This site asks a binder to do two opposed things at once. The exposed face of the target's helices carries acidic and basic side chains close together, so a charge that pairs with one neighbour may repel the next. Between them lie small greasy patches that want to be covered by nonpolar groups. A good partner has to match charge and shape position by position.

The target is an archaeal transcriptional regulator of the ArsR family, a group of DNA-binding proteins, and the binder is a 71-residue helical miniprotein. Nothing here comes from the bench: structures and binding outcomes alike are computed predictions.

Target sequence: MLKQETDKLELKAKLFRGFGDMTRLSILESIIDEEKTVTDISQKVKQSQSNVSNHLSCLLECGLVKIRKDGKNRFYSIGDKRVVKLLKQGDDILSDIADGIYSCVNYKK

Starting binder sequence: MSKVKEYVKEAAEKIKKEFDEAIEKGDKKAAREAQKEARNVFDELEDEDDLAAVFILMSEMLSKYFEMLRN

Here is the predicted structure of the unmutated complex.
């Protein structure tokens, strides 16, 4: 039982680490509205194709994106619509505490 | 491949206009109210295309709100 709870926590930590990078967040947000190739994502997030491809590999492993192969083209999309809901909840938290965050920074001058 | 329902598009555009006006005036209270309107719209949606459209609006609004707070 304790080992089963530890395994769940490790898997959960891996999932949330999938979100824990600015470039990965940008990639996720760039494909919310439609699937995109690495080239399209690279142009949208203004990162190199190799950097984007490396992040996409991690996102695939975590299950946050999925891939559809069409001939030579590989199209990436959000892996589950609940990923959009998670991103939204994070943004809601940030928007609710935004004044506190910036007030605290200014107060600590 | 816009499958976003018309009433969602109209709500999003109205909210965006209210928000952009608030940012131009530096009106934090009005900007927050527009953000809460978008949140309420999102929370009632189930369709993937509708959710995506409103999230993208909310994300853009949040970025602009942070810019206003930094100044």
């Amino acid at each position: 039982m304790l080992k089963q709870e530890t395994d769940k926590l490790e898997l959960k930590a891996k999932l949330f680490r999938g979100f824990g990078d600015m470039t990965r967040l940008s990639i996720l947000e760039s494909i919310i509205d439609e699937e995109k190739t690495v080239t399209d994502i690279s142009q949208k997030v203004k990162q190199s194709q190799s950097n984007v491809s490396n992040h996409l590999s991690c996102l695939l492993e975590c299950g946050l994106v999925k891939i559809r192969k069409d001939g030579k083209n590989r199209f990436y999309s959000i892996g589950d619509k609940r990923v959009v809901k998670l991103l939204k909840q994070g943004d809601d938290i940030l928007s609710d505490i935004a004044d506190g965050i910036y007030s605290c920074v200014n107060y600590k001058k | 491949m816009s499958k976003v329902k018309e009433y969602v598009k109209e709500a999003a555009e109205k909210i965006k206009k209210e928000f952009d006006e608030a940012i131009e005036k530096g009106d934090k209270k009005a900007a927050r109210e527009a953000q809460k309107e978008a949140r309420n719209v999102f929370d009632e949606l189930e369709d993937e295309d509708d959710l995506a459209a409103v999230f993208i609006l909310m994300s853009e609004m949040l970025s602009k709100y942070f810019e206003m707070l930094r100044n």

On the target, the acids are E29, D91, D92, D96 and D99, the bases are K81, K85 and K88, and the greasy surface comes mainly from I32, V84, L87, L94, A98 and Y102. The binder covers this face with its second and third helices and the loop between them. In the starting model, binder R32 and R39 reach the acids, D43 pairs with the target's K88, and F55 sits over the patch around I32, V84 and L87.

## Trial 1: F42L/F66L

Both mutations swap a phenylalanine for leucine. In the parent sequence, F42 on helix 2 lies against the target's V84, K85 and K88, while F66 on helix 3 covers L94, A98 and Y102.

Regarding the target, the F42L/F66L variant is predicted to be about as good a binder as the parent sequence. L42 loses its steady contacts, and L66 keeps only a light touch on the same three residues. Binder L51 now rests on the target's V84, which may offset part of the loss. The parent sequence stays as it was.

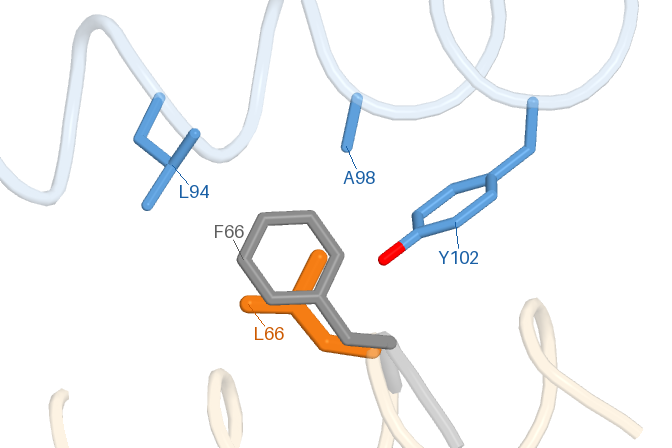
Close-up of F66L, with the old side chain in gray, the new one in orange and the target's L94, A98 and Y102 in blue. These views use one predicted model apiece and draw its polar contacts as dashes; only those that persist from model to model count as bonds in the text.

## Trial 2: M58R

M58 sits on helix 3, where its flexible, uncharged side chain lies against the target's K88. The mutation puts a positively charged arginine there.

The M58R mutation is predicted to compromise affinity for the target. The model gives R58 no dependable position, so its new contacts cannot be read. A likely reason is repulsion, since arginine and K88 carry the same charge. M58 is kept.

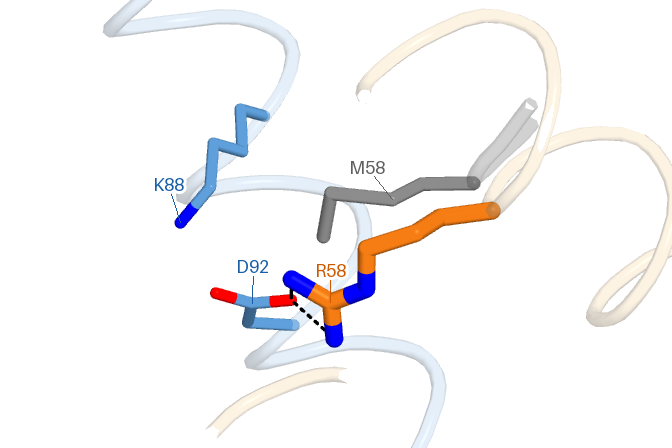
Close-up of M58R beside the target's K88 and D92.

## Trial 3: F55L/Y65E

Two helix 3 positions change together. F55 covers the target's E29, I32, V84, L87 and K88, and Y65 rests on A98 and hydrogen-bonds to D99.

The interaction between the target and the F55L/Y65E variant is predicted to suffer badly. Neither new side chain is placed reliably. One plausible contributor is E65, which brings a negative charge towards the acidic D99, but the pair was changed together and the blame cannot be divided. Both mutations are dropped.

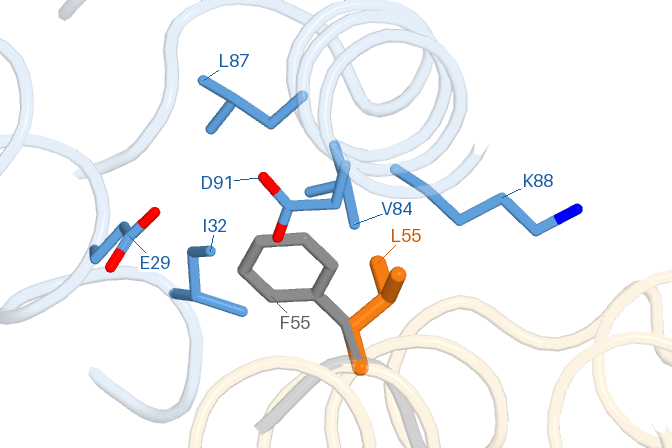
Close-up of F55L, laid onto the earlier design's pose, with the target's E29, I32, V84, L87, K88 and D91.

## Trial 4: R39F/F66L

R39, on helix 2, forms salt bridges with the target's D92 and D96 and a hydrogen bond to S95. F66 again starts out against L94, A98 and Y102.

The effect of R39F/F66L on binding, judged against the parent sequence, is predicted to be a large reduction. The model settles on no clear position for either F39 or L66. Phenylalanine cannot replace arginine's charge pairing with the two aspartates, which probably matters, though the second mutation clouds the reading. The parent sequence is unchanged.

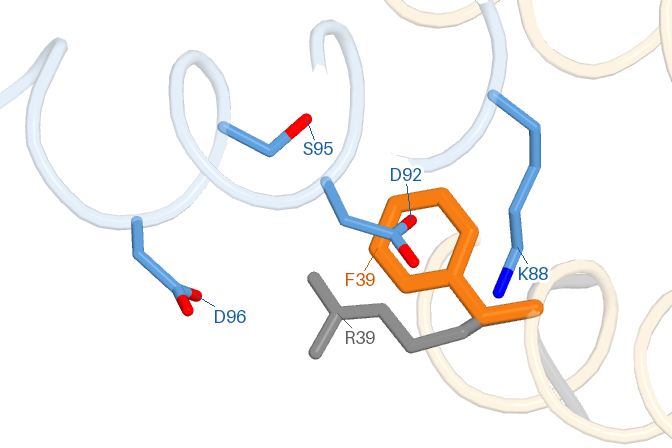
Close-up of R39F near the target's K88, D92, S95 and D96.

## Trial 5: F55Y/F66L

F55 covers the target's E29, I32, V84, L87 and K88. Its replacement, tyrosine, keeps the aromatic ring and adds a hydroxyl. F66, against L94, A98 and Y102, becomes leucine.

If F55Y/F66L is engineered into this binder, the target is expected to find it a tighter partner. Y55 still covers I32, V84, L87 and K88, and now hydrogen-bonds to E29 and D91. L66 keeps only Y102, while binder L62 gains contact with L94. The added hydroxyl offers a likely reason, but the two mutations are not separated here. Both are carried forward.

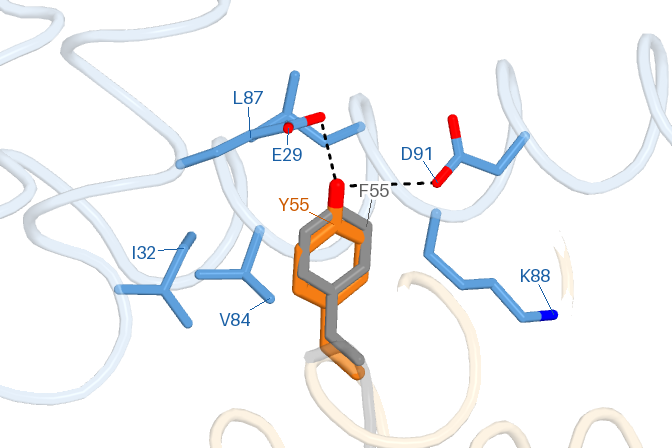
Close-up of F55Y with the target's E29, I32, V84, L87, K88 and D91.

## Trial 6: Q35L

Q35 lies on helix 2 and only grazes the target's S95. The mutation exchanges its polar amide for a greasy leucine of similar size.

Regarding the target, the Q35L variant is predicted to be a far worse binder than the parent sequence. L35 has no trustworthy placement. The loss of a polar group beside the polar S95 may contribute, although so light a contact hardly accounts for so large a drop. Q35 stays.

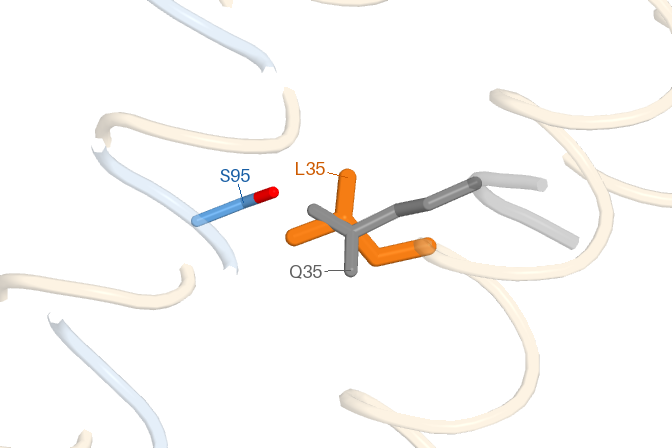
Close-up of Q35L near the target's S95.

## Trial 7: E46D

E46 is in the loop between helices 2 and 3, where its backbone hydrogen-bonds to the target's K81. Aspartate has the same charge on a shorter side chain.

The E46D mutation is predicted to boost affinity for the target. The backbone hydrogen bond remains, and the D46 side chain adds a salt bridge with K81. This extra charge pairing is the likely gain, and it outweighs the loss of L62's contact with L94. D46 joins the parent sequence.

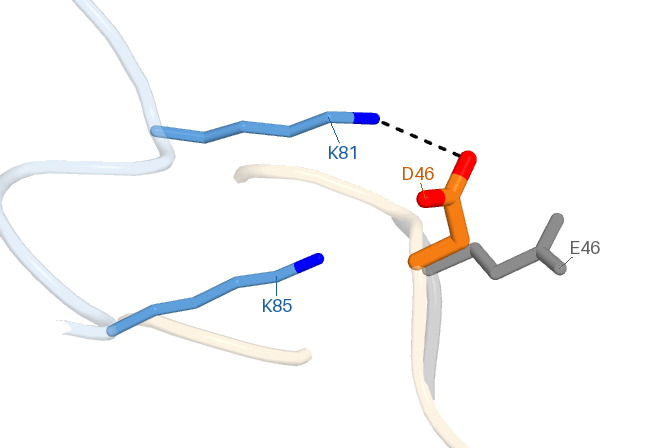
Close-up of E46D with the target's K81 and K85.

## Trial 8: Y65F

Y65 on helix 3 now has only slight contact with the target's S95 and D99. The mutation removes its hydroxyl and leaves the ring.

The interaction between the target and the Y65F variant is predicted to suffer. F65 still grazes S95 but no longer reaches D99. Nearby, binder R32 loses its packing on S95 and its salt bridge with D96. Losing a polar group next to polar target residues is a reasonable explanation. Y65 is retained.

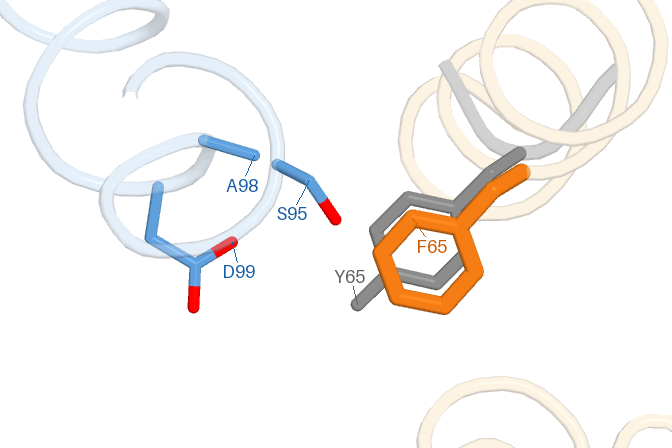
Close-up of Y65F with the target's S95, A98 and D99.

## Trial 9: L66H

L66, brought in with F55Y, makes light contact with the target's A98. Histidine is more polar and carries a ring.

The effect of L66H on binding, judged against the parent sequence, is predicted to be a large reduction. H66 holds no lasting contact with the target, and binder L69 also comes away from A98. A polar ring probably suits this greasy spot less well than leucine does. L66 remains.

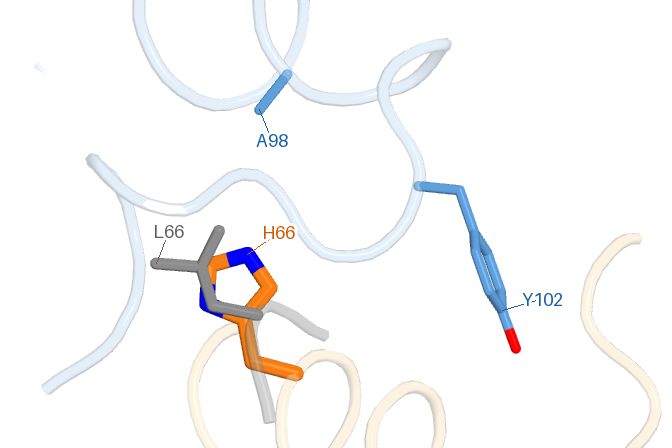
Close-up of L66H near the target's A98 and Y102.

## Trial 10: L45M

L45 is a loop residue that comes no closer than a glancing approach to the target's K85. Methionine is also nonpolar, but more flexible.

If L45M is engineered into this binder, the target is expected to find it a much looser partner. M45 has no lasting contact with the target, but L45 had almost none to lose. The contacts do not explain the size of the drop. L45 is kept.

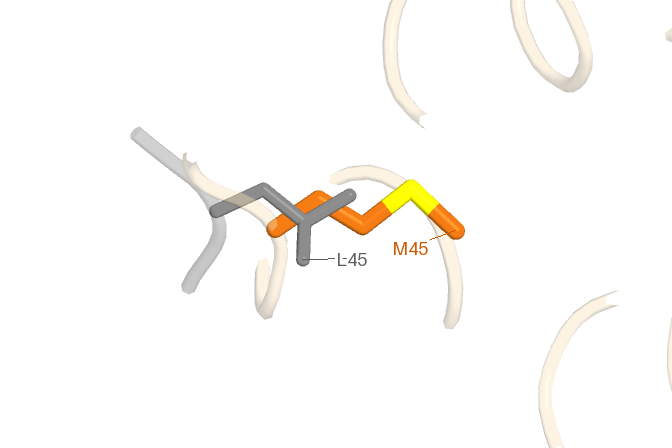
Close-up of L45M, with no target residue close enough to be drawn.

## Trial 11: M58W

The mutation returns to M58, which lies against the target's K88, and installs the much larger tryptophan.

Regarding the target, the M58W variant is predicted to be a far worse binder than the parent sequence. The model cannot place W58 with any assurance. Bulk is the likely problem here, as tryptophan brings no charge to repel K88. M58 stays in place.

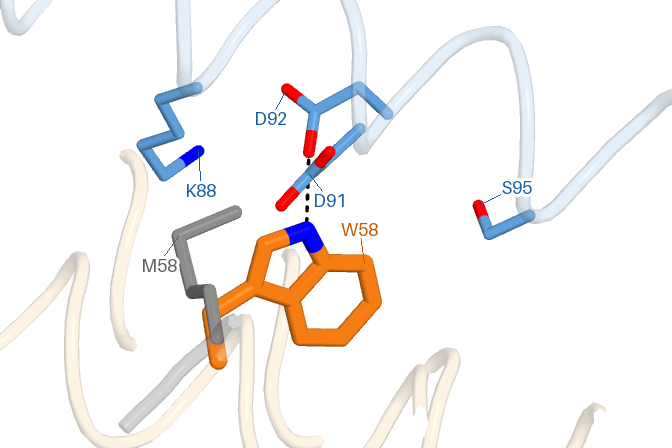
Close-up of M58W with the target's K88, D91, D92 and S95.

## Trial 12: M1N

M1 is the first residue of the binder and makes no lasting contact with the target. Asparagine replaces its greasy side chain with a polar one.

The M1N mutation is predicted to compromise affinity for the target severely. N1 does not touch the target either. Elsewhere, F42 loses V84 and K85, while L51, V54 and Y55 gain contacts. These mixed shifts give no clear cause, so the result is best left unexplained. M1 is retained.

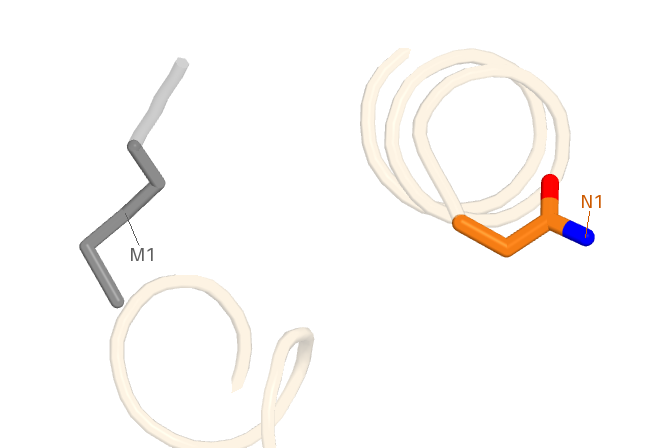
Close-up of M1N, with the old binder laid onto the new pose and no target residue close enough to be drawn.

## Trial 13: R32K

R32 on helix 2 packs on and hydrogen-bonds to the target's S95 and forms a salt bridge with D96. Lysine keeps the positive charge but lacks arginine's broad, multiply hydrogen-bonding head.

The interaction between the target and the R32K variant is predicted to suffer badly. K32 abandons S95 and D96 and pairs with D99 instead. Positive charge alone therefore seems insufficient, and arginine's richer hydrogen bonding probably matters. R32 remains.

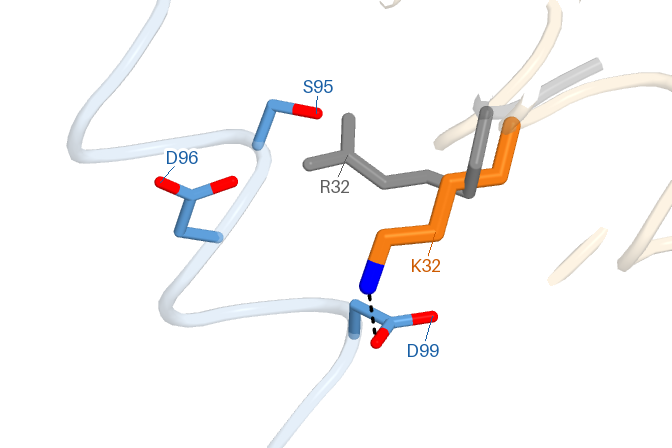
Close-up of R32K with the target's S95, D96 and D99.

## Trial 14: R39L

R39 bridges to the target's D92 and D96, but also lies close to K88, which has the same charge. Leucine removes both the attraction and the repulsion.

The effect of R39L on binding, judged against the parent sequence, is predicted to be a large reduction. L39 is not placed reliably. A greasy side chain offers the surrounding charged residues no polar partner, which is the likely fault. R39 is kept.

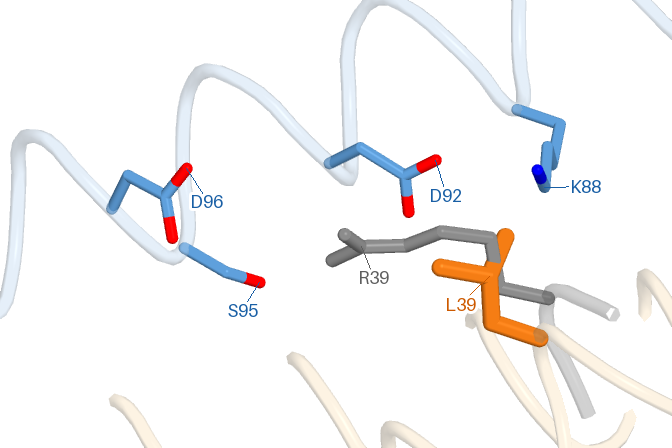
Close-up of R39L with the target's K88, D92, S95 and D96.

## Trial 15: D46R

D46 pairs with the target's K81 through both its side chain and its backbone. The mutation reverses the side chain's charge.

If D46R is engineered into this binder, the target is expected to find it a looser partner. The backbone hydrogen bond to K81 survives, but the salt bridge is gone. Arginine probably repels the lysines nearby. D46 stays.

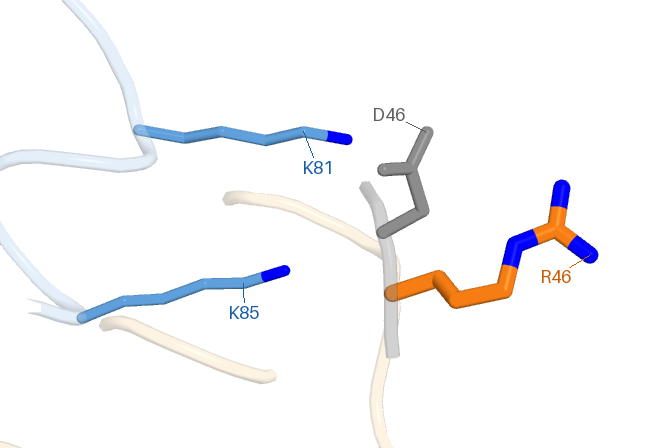
Close-up of D46R with the target's K81 and K85.

## Trial 16: R39S

R39 again starts with its salt bridges to the target's D92 and D96 and its uneasy closeness to K88. Serine is small, uncharged and polar.

Regarding the target, the R39S variant is predicted to be a better binder than the parent sequence. S39 hydrogen-bonds to both K88 and D92, Y55 gains packing on D91, and L62 regains L94, although R32 loses its hydrogen bond to S95. Serine probably helps by staying polar without repelling K88. S39 is carried forward.

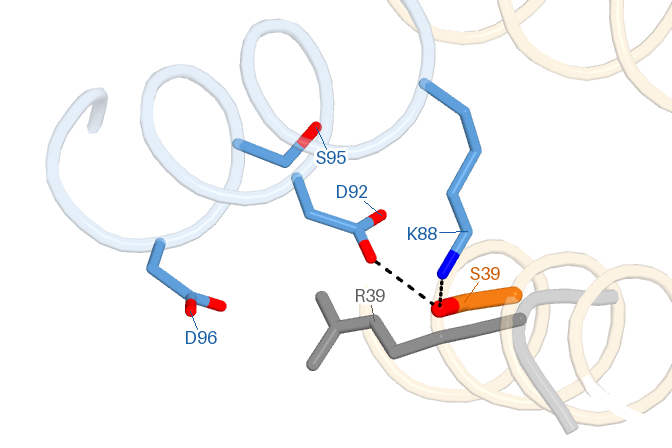
Close-up of R39S with the target's K88, D92, S95 and D96.

## Trial 17: Y55L

Y55 hydrogen-bonds to the target's E29 and D91 and covers I32, V84, L87, K88 and D91. Leucine is nonpolar and has no ring.

The Y55L mutation is predicted to compromise affinity for the target severely. L55 still covers I32, V84, L87 and K88, but both hydrogen bonds and the contact with D91 vanish. Greasy contact alone thus appears inadequate, and the missing hydroxyl is a likely cause. Y55 is retained.

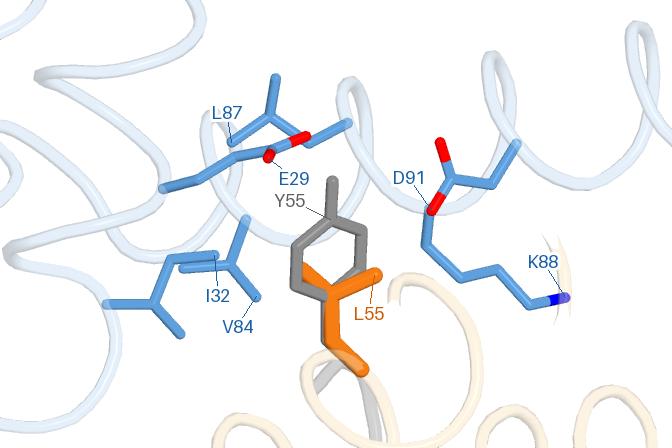
Close-up of Y55L with the target's E29, I32, V84, L87, K88 and D91.

## Trial 18: L66Y

L66 lightly touches the target's A98 and Y102. Tyrosine is larger, aromatic and partly polar.

The interaction between the target and the L66Y variant is predicted to suffer badly. Yet Y66 packs on A98 and Y102 and hydrogen-bonds to the backbone of L94, while Y65 gains a hydrogen bond to D99. The contacts improve as the prediction worsens, so they do not explain it. L66 remains.

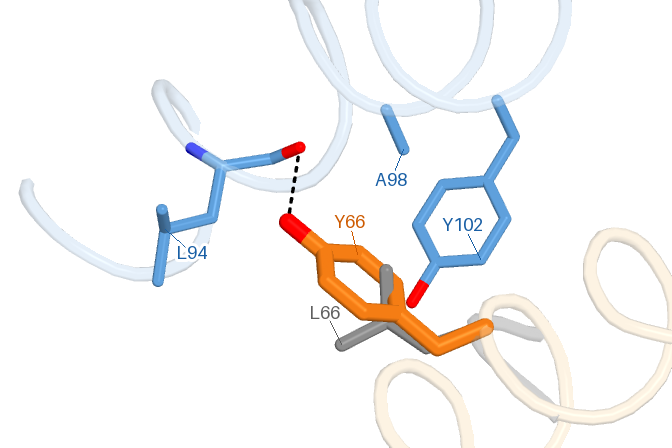
Close-up of L66Y with the target's L94, A98 and Y102.

## Trial 19: D46E/A52E

D46 now forms salt bridges with the target's K81 and K85, besides its backbone hydrogen bond to K81. A52, on helix 3, packs on I32. Both become glutamate.

The effect of D46E/A52E on binding, judged against the parent sequence, is predicted to be a large reduction. E46 keeps only the backbone hydrogen bond, while E52 still packs on I32. The lost salt bridges are a likely factor, as is a charge set against greasy I32, but the two cannot be told apart. Neither mutation is kept.

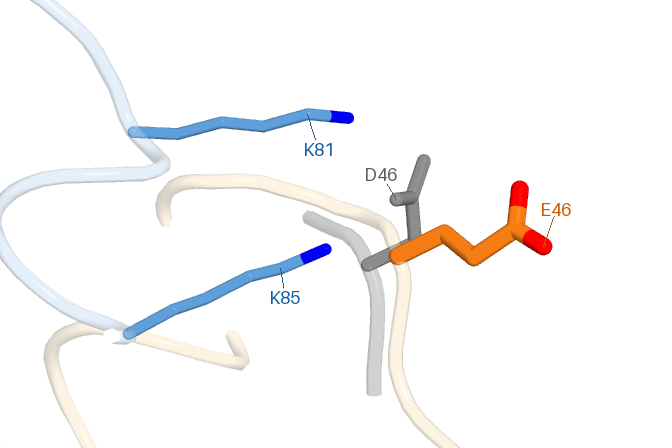
Close-up of D46E with the target's K81 and K85.

## The best design

The best design is the parent sequence left by trial 16. It differs from the start by R39S, E46D, F55Y and F66L, and is predicted to bind far better.

Final binder sequence: MSKVKEYVKEAAEKIKKEFDEAIEKGDKKAAREAQKEASNVFDELDDEDDLAAVYILMSEMLSKYLEMLRN

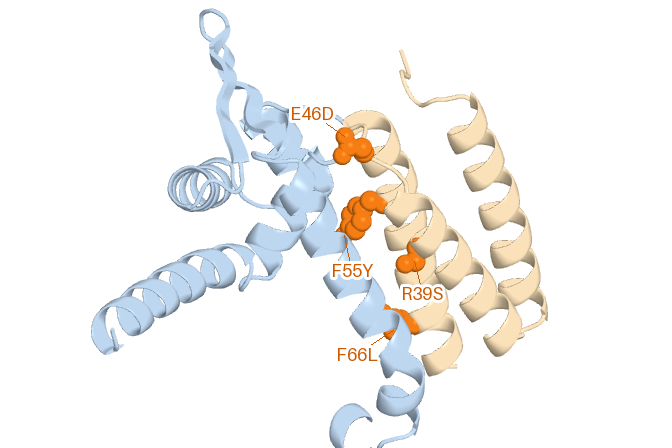
The whole final complex, with the target in pale blue, the binder in pale orange and the side chains that differ from the start as orange spheres.

## What this target wants from a binder

The predictions favor a binder that treats the target's K88 as a hub. Position 55 does best with tyrosine, whose ring covers I32, V84 and L87 while its hydroxyl reaches E29 and D91; leucine there fares far worse. Position 39 needs a small polar group. Serine outranks arginine, leucine falls well behind, and phenylalanine does too, though it was tried only alongside F66L. Position 58 favors the slim, uncharged methionine over arginine or tryptophan.

Around this hub, charges should be matched locally. Aspartate at 46 suits K81 and K85, arginine there does not, and glutamate ranks lower, although its later test was shared with A52E. Arginine at 32 serves S95 and D96 better than lysine. Polar side chains are favored at 35, near S95, and at 65, near D99.

At 66, leucine is preferred to histidine or tyrosine, but its advantage over phenylalanine is never tested alone. F42, which covers V84, K85 and K88, is likewise unsettled, because its only replacement came paired with another. D43, paired with K88, and L62, against D91, L94 and S95, look useful in the model but are untested.

What to avoid is a greasy side chain among the charged residues, a positive charge facing the lysines, and excess bulk beside K88. The drops predicted for L45M and M1N also advise caution away from the main contacts, where the model offers no clear reason.